The target is a head decoration protein from Acinetobacter, and the stretch used here may be only one domain of it. Decoration proteins of this kind sit on the outside of phage capsids. The binder is a nanobody (VHH), and both chains are numbered sequentially from the first residue shown.

Target sequence: MVKSYVKKQVTSDWLAEELDGNHRPSRENVIIAVDQSLVDGQVVSYNSNKEIQAYSGAVSEVAAGIYTGKSVTTDSSNTANGVIVARIAKVVAENLVFKDGLTAGQEAAALDDLAKINITLVRLAYLA

Starting nanobody: QVQLQESGGGLVQPGGSLRLSCAASGRTDGIRYGSWFRQAPGKEREFVATATWRLGYTFYADSVQGRFTVSRDNAKNTVYLQMNSLKPEDTAVYYCAIVERISRSYLAYYWGQGTQVTVSS

The two are predicted to dock like this:
Amino acid sequence: MVKSYVKKQVTSDWLAEELDGNHRPSRENVIIAVDQSLVDGQVVSYNSNKEIQAYSGAVSEVAAGIYTGKSVTTDSSNTANGVIVARIAKVVAENLVFKDGLTAGQEAAALDDLAKINITLVRLAYLA
Amino acid sequence: QVQLQESGGGLVQPGGSLRLSCAASGRTDGIRYGSWFRQAPGKEREFVATATWRLGYTFYADSVQGRFTVSRDNAKNTVYLQMNSLKPEDTAVYYCAIVERISRSYLAYYWGQGTQVTVSS
């Protein structure tokens, strides 16, 4: 019989492994740009002001990491503080969140960018 | 709601082959990946293989690498497990699991009822 359930995504659903340490060496404190709506597991890039935005798949855009934490929304006037996983981690790619409307090729390009900063793919070894 | 239909199990001799299917129906727009797990009597459920939906990546347990092939047909919303060179140790109930992203913040997890695979002479 099907044992379906629905859960809110938390960081442990996509982040399988990161560098060990209390200071969380895989993570980085960042400034989130205005006009953003990010959720836990959202793939992100830096804008020209070195602030975090949702990865949009533009031709020269480079994915810089994955947002971790509670959902955050910024208005047109105010930035916010946030945290991303920015290096040396293993993630469940299929549980990452992308901006609506990206093609499979744009998602693959983002994953390739993440691999270059040692954020590599794994699948969950256990489904509860 | 997603419904899963598993098929293809049965009795086979060592060295034989079986092909399992897991067809997803109902709301299927958000399927992210499909996986196969198995459980032998008295043992914990263990991972066998995963196929990802959009990009087609595959992952395998060490015990089946090179013998089993997982694939998917996005048009039919179906995950397959081709099992070759079967061994008595592969005897188990095989379960399909499907993960669907139903919103930016929410995931749904679905399990099939299981199909028995028995490898014996």
């Amino acid at each position: 019989m099907v044992k379906s359930y629905v859960k809110k995504q938390v960081t442990s659903d996509w982040l399988a492994e990161e560098l060990d340490g209390n200071h969380r060496p895989s993570r980085e404190n960042v400034i989130i740009a205005v006009d953003q709506s990010l959720v836990d597991g959202q793939v992100v890039s830096y804008n020209s002001n070195k602030e975090i935005q949702a990865y949009s798949g533009a031709v020269s855009e480079v994915a810089a990491g994955i947002y971790t934490g509670k959902s955050v929304t910024t208005d047109s006037s105010n930035t916010a503080n946030g945290v991303i996983v920015a290096r040396i981690a293993k993630v469940v790619a299929e549980n990452l969140v992308f901006k609506d409307g990206l093609t499979a090729g744009q998602e693959a390009a983002a994953l390739d960018d993440l691999a270059k900063i040692n954020i590599t793919l794994v699948r969950l070894a256990y489904l509860a | 709601q997603v419904q899963l239909q598993e098929s293809g199990g049965g009795l086979v001799q060592p060295g034989g082959s079986l092909r399992l299917s897991c067809a997803a129906s109902g709301r299927t727009d958000g399927i992210r990946y499909g996986s196969w797990f198995r459980q032998a009597p008295g043992k914990e459920r263990e991972f066998v293989a995963t196929a990802t939906w959009r990009l087609g990546y595959t992952f395998y347990a060490d015990s089946v690498q090179g013998r089993f092939t997982v694939s998917r047909d996005n048009a039919k919303n179906t995950v397959y497990l081709q099992m070759n060179s079967l061994k008595p140790e592969d005897t188990a109930v095989y379960y399909c699991a499907i993960v669907e992203r139903i919103s930016r913040s929410y995931l749904a997890y679905y399990w099939g009822q299981g199909t028995q695979v028995t490898v014996s002479s």

The site is built from several pieces of the target: the N-terminal strand (Lys3 to Lys8) with Gln9 just after it, a short helical stretch at Ala93 to Asn95 running into the loop Leu96 to Phe98, the helix from Ala104 to Leu111, and the C-terminal segment from Leu121 to Leu127. It mixes greasy patches with charge: Glu94 and Glu107 are acidic, while Lys7, Lys8 and Arg123 are basic. In the starting model, CDR3 runs along the N-terminal strand, and CDR2 faces the helix and the C-terminal segment.

Nobody has made or tested any of these nanobodies; the structures and the binding outcomes are all computed. "The template" below always means the best design so far.

The first mutant carries two CDR2 changes, L55V and Y57Q. It comes out level with the template in the prediction, so the template stays as it is. Leu55 of the binder packs against target Ala104 and Ala108, while Val55 only grazes Glu94 and Leu111. Tyr57 packs on Leu121, and Gln57 keeps just a light touch there. Contact is thinner at both positions, yet the ranking hardly moves, which suggests that neither original side chain contributes much.

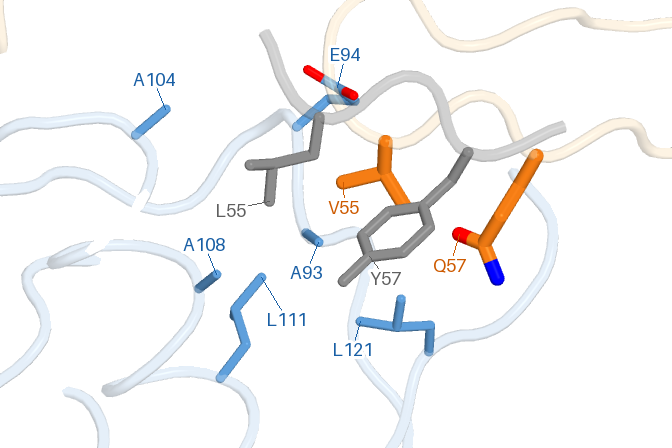
L55V and Y57Q near target residues Ala93, Glu94, Ala104, Ala108, Leu111 and Leu121, with the old side chains in gray, the new ones in orange and the target's residues in blue. Dashes in these pictures mark polar contacts in a single prediction; the text follows the consensus of the predictions, so the two can differ.

Next is a single CDR2 change, T52S. This mutant comes out plainly ahead in the prediction and becomes the template. Thr52 packs on target Glu94; Ser52 still does, and adds a hydrogen bond to it. Both side chains carry a hydroxyl, so the likely gain is that the smaller serine fits better against the acid.

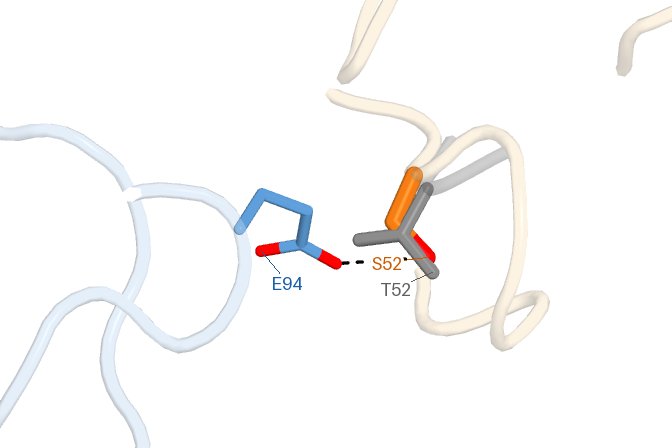
T52S beside target residue Glu94.

Two more CDR2 changes come together, T50S and L55Y, and the mutant is again plainly ahead by prediction, so both are carried forward. Ser50 just brushes Arg123, where Thr50 has no steady contact. Position 55 changes much more: Leu55 touches the helix lightly, while Tyr55 packs on Ala93, Glu107 and Leu111 and hydrogen-bonds to Glu107. A tyrosine can offer a greasy ring and a polar hydroxyl at once, which plausibly suits this mixed surface, though the pair is not tested separately.

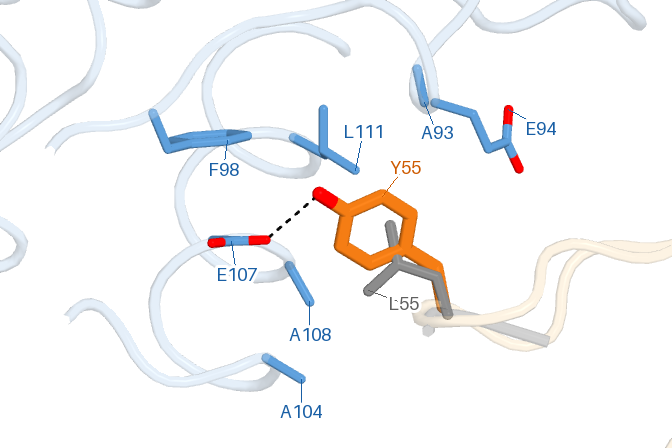
L55Y with target residues Ala93, Glu94, Phe98, Ala104, Glu107, Ala108 and Leu111.

The following mutant combines S52K and F59W in CDR2 with A108W in CDR3. It falls far behind the template in the prediction and is dropped. The template has Ser52 bonded to Glu94, Phe59 packed on Val122 and Arg123, and Ala108 lightly touching Tyr5 and Val6. The model never settles on a reliable placement for the mutant, so there are no new contacts to compare. Three larger side chains at once may simply be too bulky, but no single one can be blamed.

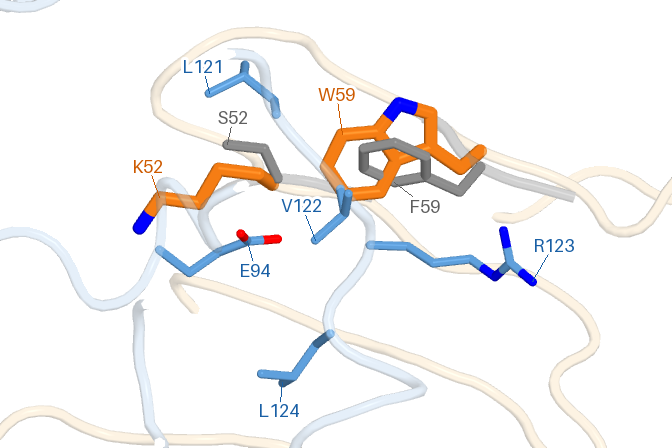
S52K and F59W near target residues Glu94, Leu121, Val122, Arg123 and Leu124.

R101F is a lone change in CDR3, and it comes out plainly behind in the prediction; the template keeps Arg101. That arginine hydrogen-bonds to the side chain of Gln9 and to the backbone of Asn95. Phe101 packs on Gln9, Asn95, Leu96 and Val97 instead, so it has plenty of contact but no hydrogen bonds. A phenylalanine side chain cannot replace them, which is the probable cost next to such polar partners.

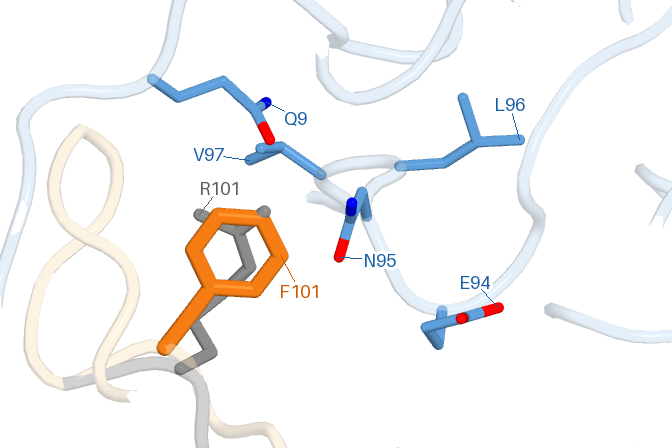
R101F with target residues Gln9, Glu94, Asn95, Leu96 and Val97.

Another single change, S52Y, returns to CDR2. The mutant is plainly behind in the prediction and is not kept. Tyr52 actually gains hydrogen bonds to the backbone of Ala93 and Val122, and packs on Ala93 and Glu94. What it gives up is serine's hydrogen bond to the Glu94 side chain, and in CDR3 the backbones of Ile98 and Val99 lose their bonds to Tyr126. More contact at position 52 does not mean a better rank; the larger side chain may disturb its surroundings.

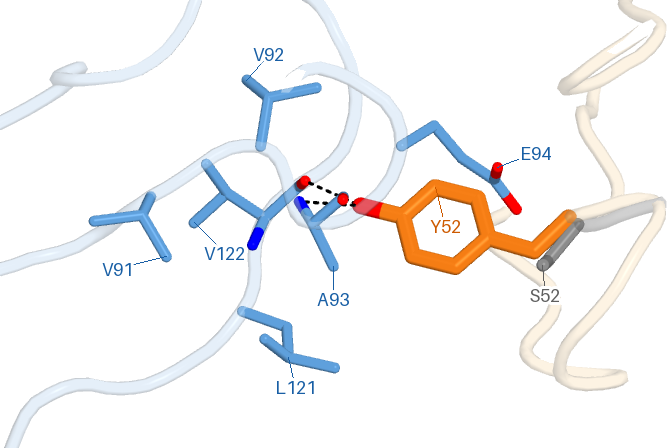
S52Y near target residues Val91, Val92, Ala93, Glu94, Leu121 and Val122.

Y55T in CDR2 is paired with R104N in CDR3, and this mutant comes out far behind in the prediction, leaving the template unchanged. Thr55 barely reaches Ala104 and Ala108, losing tyrosine's packing and its bond to Glu107. Arg104 hydrogen-bonds to Ser37, through both backbone and side chain, and to Gln42, while packing on Val39 and Val97. Asn104 keeps only the packing. Both shorter side chains probably reach too little, but the two losses cannot be weighed separately.

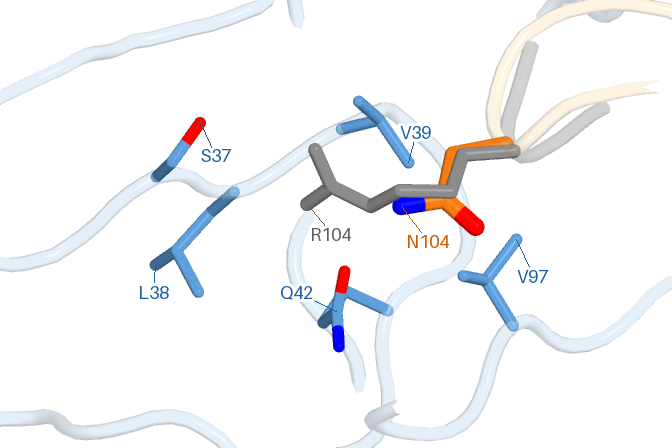
R104N with target residues Ser37, Leu38, Val39, Gln42 and Val97.

Three changes follow together: Y57R in CDR2, plus I98M and L107P in CDR3. The predicted result is far behind the template, and none is kept. In the template, Tyr57 packs on Leu111 and Leu121, the backbone of Ile98 bonds to Tyr126, and Leu107 pairs backbone to backbone with Lys7 while packing on Gln9 and Asn95. The mutant has no trustworthy pose. Proline lacks the backbone N–H that such pairing often uses, so L107P is a reasonable suspect, though not a proven one.

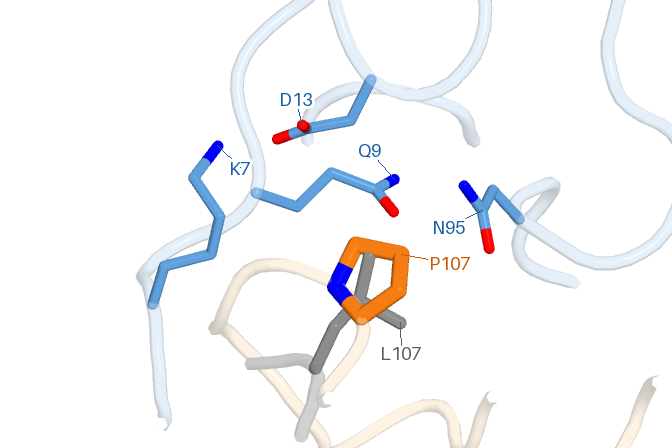
L107P laid onto the earlier design's pose, near target residues Lys7, Gln9, Asp13 and Asn95.

Y57R appears again, this time with V99L in CDR3. The mutant comes out plainly ahead in the prediction, and both changes enter the template. Arg57 packs on Leu121 but no longer on Leu111. Leu99 still packs on Leu124 and keeps its backbone bond to Tyr126, though it loses packing on Tyr126. Nearby, Tyr55 picks up packing on Glu94, while the backbones of Ala97 and Ile98 lose their bonds to Tyr126. These contacts don't clearly explain the gain, and the credit stays shared.

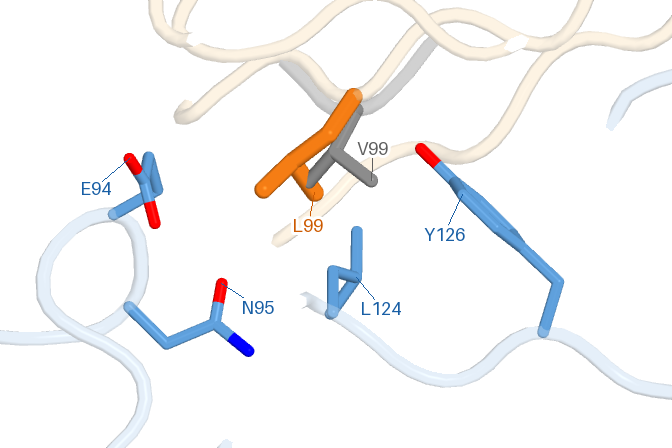
V99L with target residues Glu94, Asn95, Leu124 and Tyr126.

R104Q and L107V both fall in CDR3, and the mutant carrying them is plainly behind in the prediction, so the template stands. Gln104 packs on Val97 and bonds to the backbone of Phe98, but loses Arg104's bonds to Ser37 and Gln42. Val107 keeps the backbone pairing with Lys7 and loses leucine's packing on Gln9 and Asp13. Glutamine is polar but shorter and uncharged, so it may be a poor stand-in for arginine; the smaller valine may also contribute.

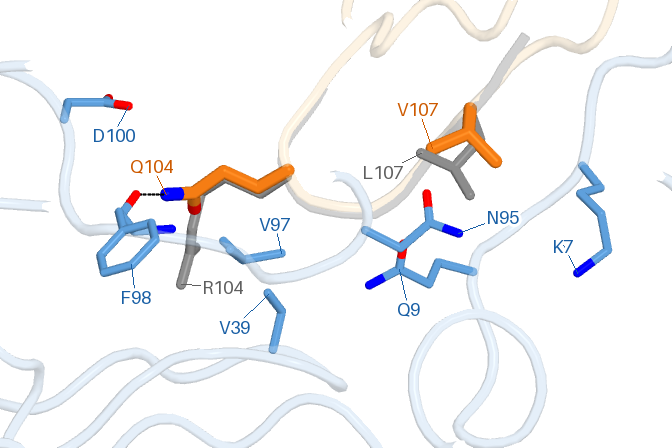
R104Q and L107V near target residues Lys7, Gln9, Val39, Asn95, Val97, Phe98 and Asp100.

The next mutant joins R54K in CDR2 to R104W in CDR3. It ends up far behind in the prediction and is set aside. Lys54 preserves the salt bridge to Glu107, but not arginine's bond to the backbone of Leu102 or its packing on Ala104 and Glu107. Trp104 packs on Val39, Val97 and Asp100 and bonds to Asp100, yet drops the bonds to Ser37 and Gln42. Each site loses part of what its arginine did, likely because neither replacement combines charge with arginine's hydrogen-bonding capacity.

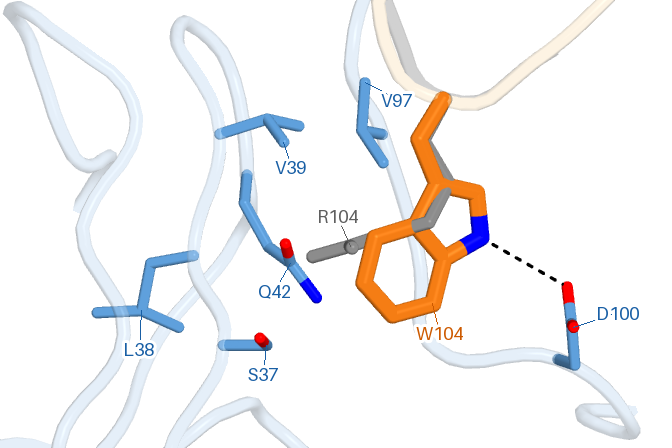
R104W with target residues Ser37, Leu38, Val39, Gln42, Val97 and Asp100.

Three changes in three loops come next: Y33K in CDR1, F59D in CDR2 and A108L in CDR3. This mutant is plainly ahead in the prediction and becomes the template. Lys33 keeps the bond to the backbone of Leu124 but gives up tyrosine's packing. Phe59 packs on Val122 and Arg123, whereas Asp59 forms a salt bridge with Arg123, bonds to the backbone of Leu124 and Ala125, and packs on Arg123 and Leu124. Leu108 still makes only light contact with the strand. Opposite charges meeting at Arg123 are the most obvious improvement, though the changes are not separated.

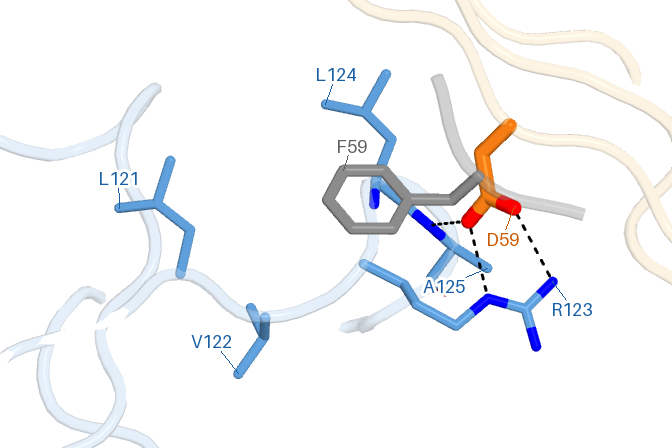
F59D near target residues Leu121, Val122, Arg123, Leu124 and Ala125.

D59H is then combined with L108V, and the prediction puts this mutant far behind, so Asp59 and Leu108 stay. His59 still packs on Arg123 and Leu124 and bonds to the backbone of Leu124, but the salt bridge and the bond to Ala125 are gone. Val108 packs on Val6, a small gain in contact. The lost negative charge beside Arg123 is the likelier problem, with the caveat that both changes arrive together.

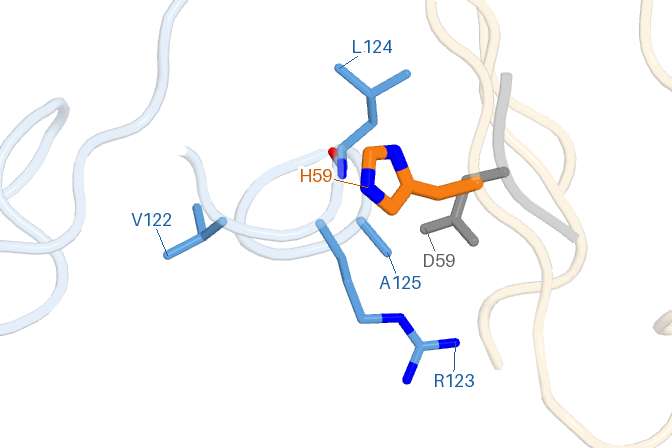
D59H with target residues Val122, Arg123, Leu124 and Ala125.

A mutant with A51L and D59T in CDR2 and Y106G in CDR3 also comes out far behind in the prediction, and the template holds. Thr59, like histidine, keeps its packing and the bond to the backbone of Leu124 but has no charge to pair with Arg123. Gly106 only brushes Lys7, where Tyr106 packs on Lys7 and Lys8. Leu51 loses alanine's faint touch on Leu124. Losing the salt bridge fits the drop, but the other two changes may share in it.

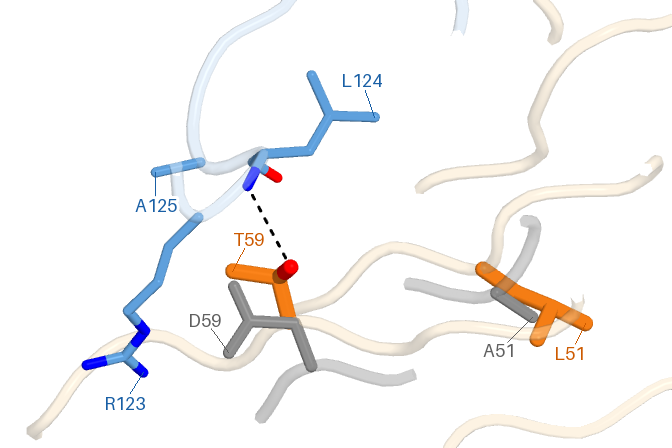
A51L and D59T near target residues Arg123, Leu124 and Ala125.

R57D comes with L99V, which restores the starting residue at position 99. The mutant falls far behind in the prediction, and neither change is kept. In the current template Arg57 forms a salt bridge with Glu94, bonds to the backbone of Val122, and packs on Leu121 and Leu124. Asp57 has no steady contact at all, and Ser52 loses its bond to Glu94 as well. Val99 differs little from Leu99 in its light touches. A negative charge facing Glu94 should be repelled, which is the natural reading here.

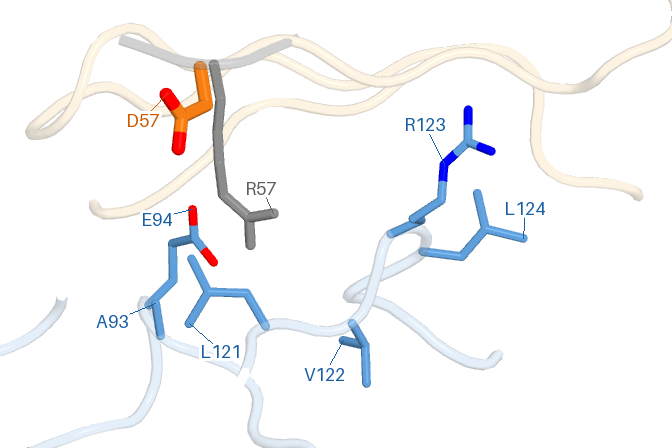
R57D with target residues Ala93, Glu94, Leu121, Val122, Arg123 and Leu124.

S50G in CDR2 is grouped with Y106I and L108G in CDR3, and the mutant comes out level with the template in the prediction, which therefore stays. Gly50 only grazes Leu124, where Ser50 packs on it. Ile106 packs on Lys7 and Lys8 just as Tyr106 does, and Gly108 touches Tyr5 and Val6 about as faintly as Leu108. With so little changing at these positions, an even result is plausible, although small opposing effects could be hidden.

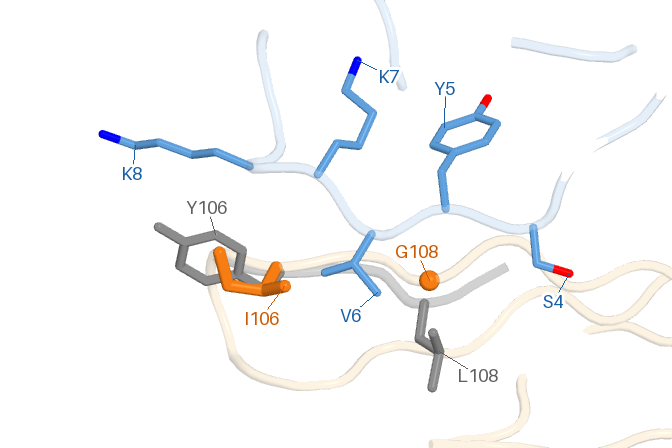
Y106I and L108G near target residues Ser4, Tyr5, Val6, Lys7 and Lys8.

R32I in CDR1 and R101L in CDR3 each swap an arginine for a greasy side chain. The mutant comes out far behind in the prediction and is rejected. Arg32 bonds to the backbone of Glu94, packs on that residue and forms a salt bridge with Glu107; Arg101 bonds to Gln9 and to the backbone of Asn95. No dependable pose emerges for the mutant. Neither new side chain can form a salt bridge or a hydrogen bond, so losing both anchors is a sensible explanation.

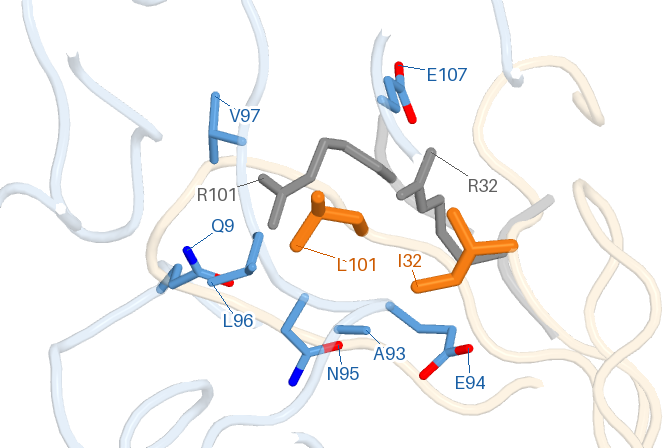
R32I and R101L laid onto the earlier design's pose, near target residues Gln9, Ala93, Glu94, Asn95, Leu96, Val97 and Glu107.

R101L returns alongside S50F in CDR2, and this mutant too lands far behind in the prediction, leaving the template in place. Leu101 packs on Val97 but makes neither of arginine's hydrogen bonds. Phe50 packs on Glu94 and Leu124, while Lys33 loses its bond to the backbone of Leu124. The missing polar contacts at 101 agree with what R101F shows, but the bulky Phe50 may do harm of its own.

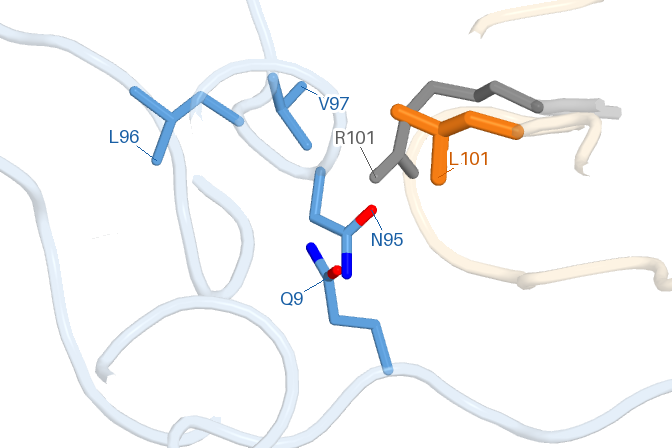
R101L with target residues Gln9, Asn95, Leu96 and Val97.

The overall best is therefore the template set by Y33K, F59D and A108L, which also carries T50S, T52S, L55Y, Y57R and V99L. In the prediction it comes out far ahead of the starting nanobody.

Final design: QVQLQESGGGLVQPGGSLRLSCAASGRTDGIRKGSWFRQAPGKEREFVASASWRYGRTDYADSVQGRFTVSRDNAKNTVYLQMNSLKPEDTAVYYCAILERISRSYLLYYWGQGTQVTVSS

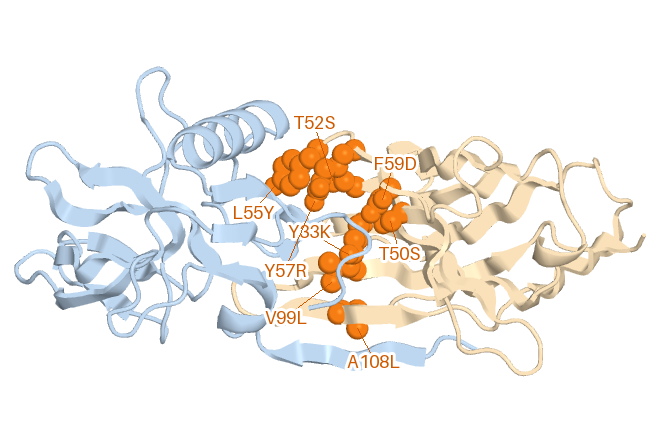
The whole final complex, with the target in pale blue, the binder in pale orange and the side chains that differ from the start as orange spheres.

What does this target want from a binder? The predictions favor matching its charges. Around Glu94 and Glu107, they favor arginine at 32, 54 and 57, with a small serine at 52 and a tyrosine at 55 that can both pack and hydrogen-bond. Beside Arg123, they favor aspartate at 59; histidine and threonine there both appear in mutants that fall far behind. In CDR3, arginine at 101 has the clearest support, since R101F fails on its own. Arginine at 104 looks valuable too, as asparagine, glutamine and tryptophan all come out behind, though always with a second change. Leucine at 107 pairs with the strand through its backbone, so proline looks risky there.

Positions 50, 106 and 108 seem more forgiving of small or modest side chains, and the benefit of lysine at 33 or leucine at 99 is not isolated. The things to avoid are greasy replacements for the arginines that bond to the target, negative charge at 57 facing Glu94, and extra bulk at 52. Broad contact alone is a poor guide here: Phe101 and Tyr52 both touch plenty of the target and still come out behind in the prediction.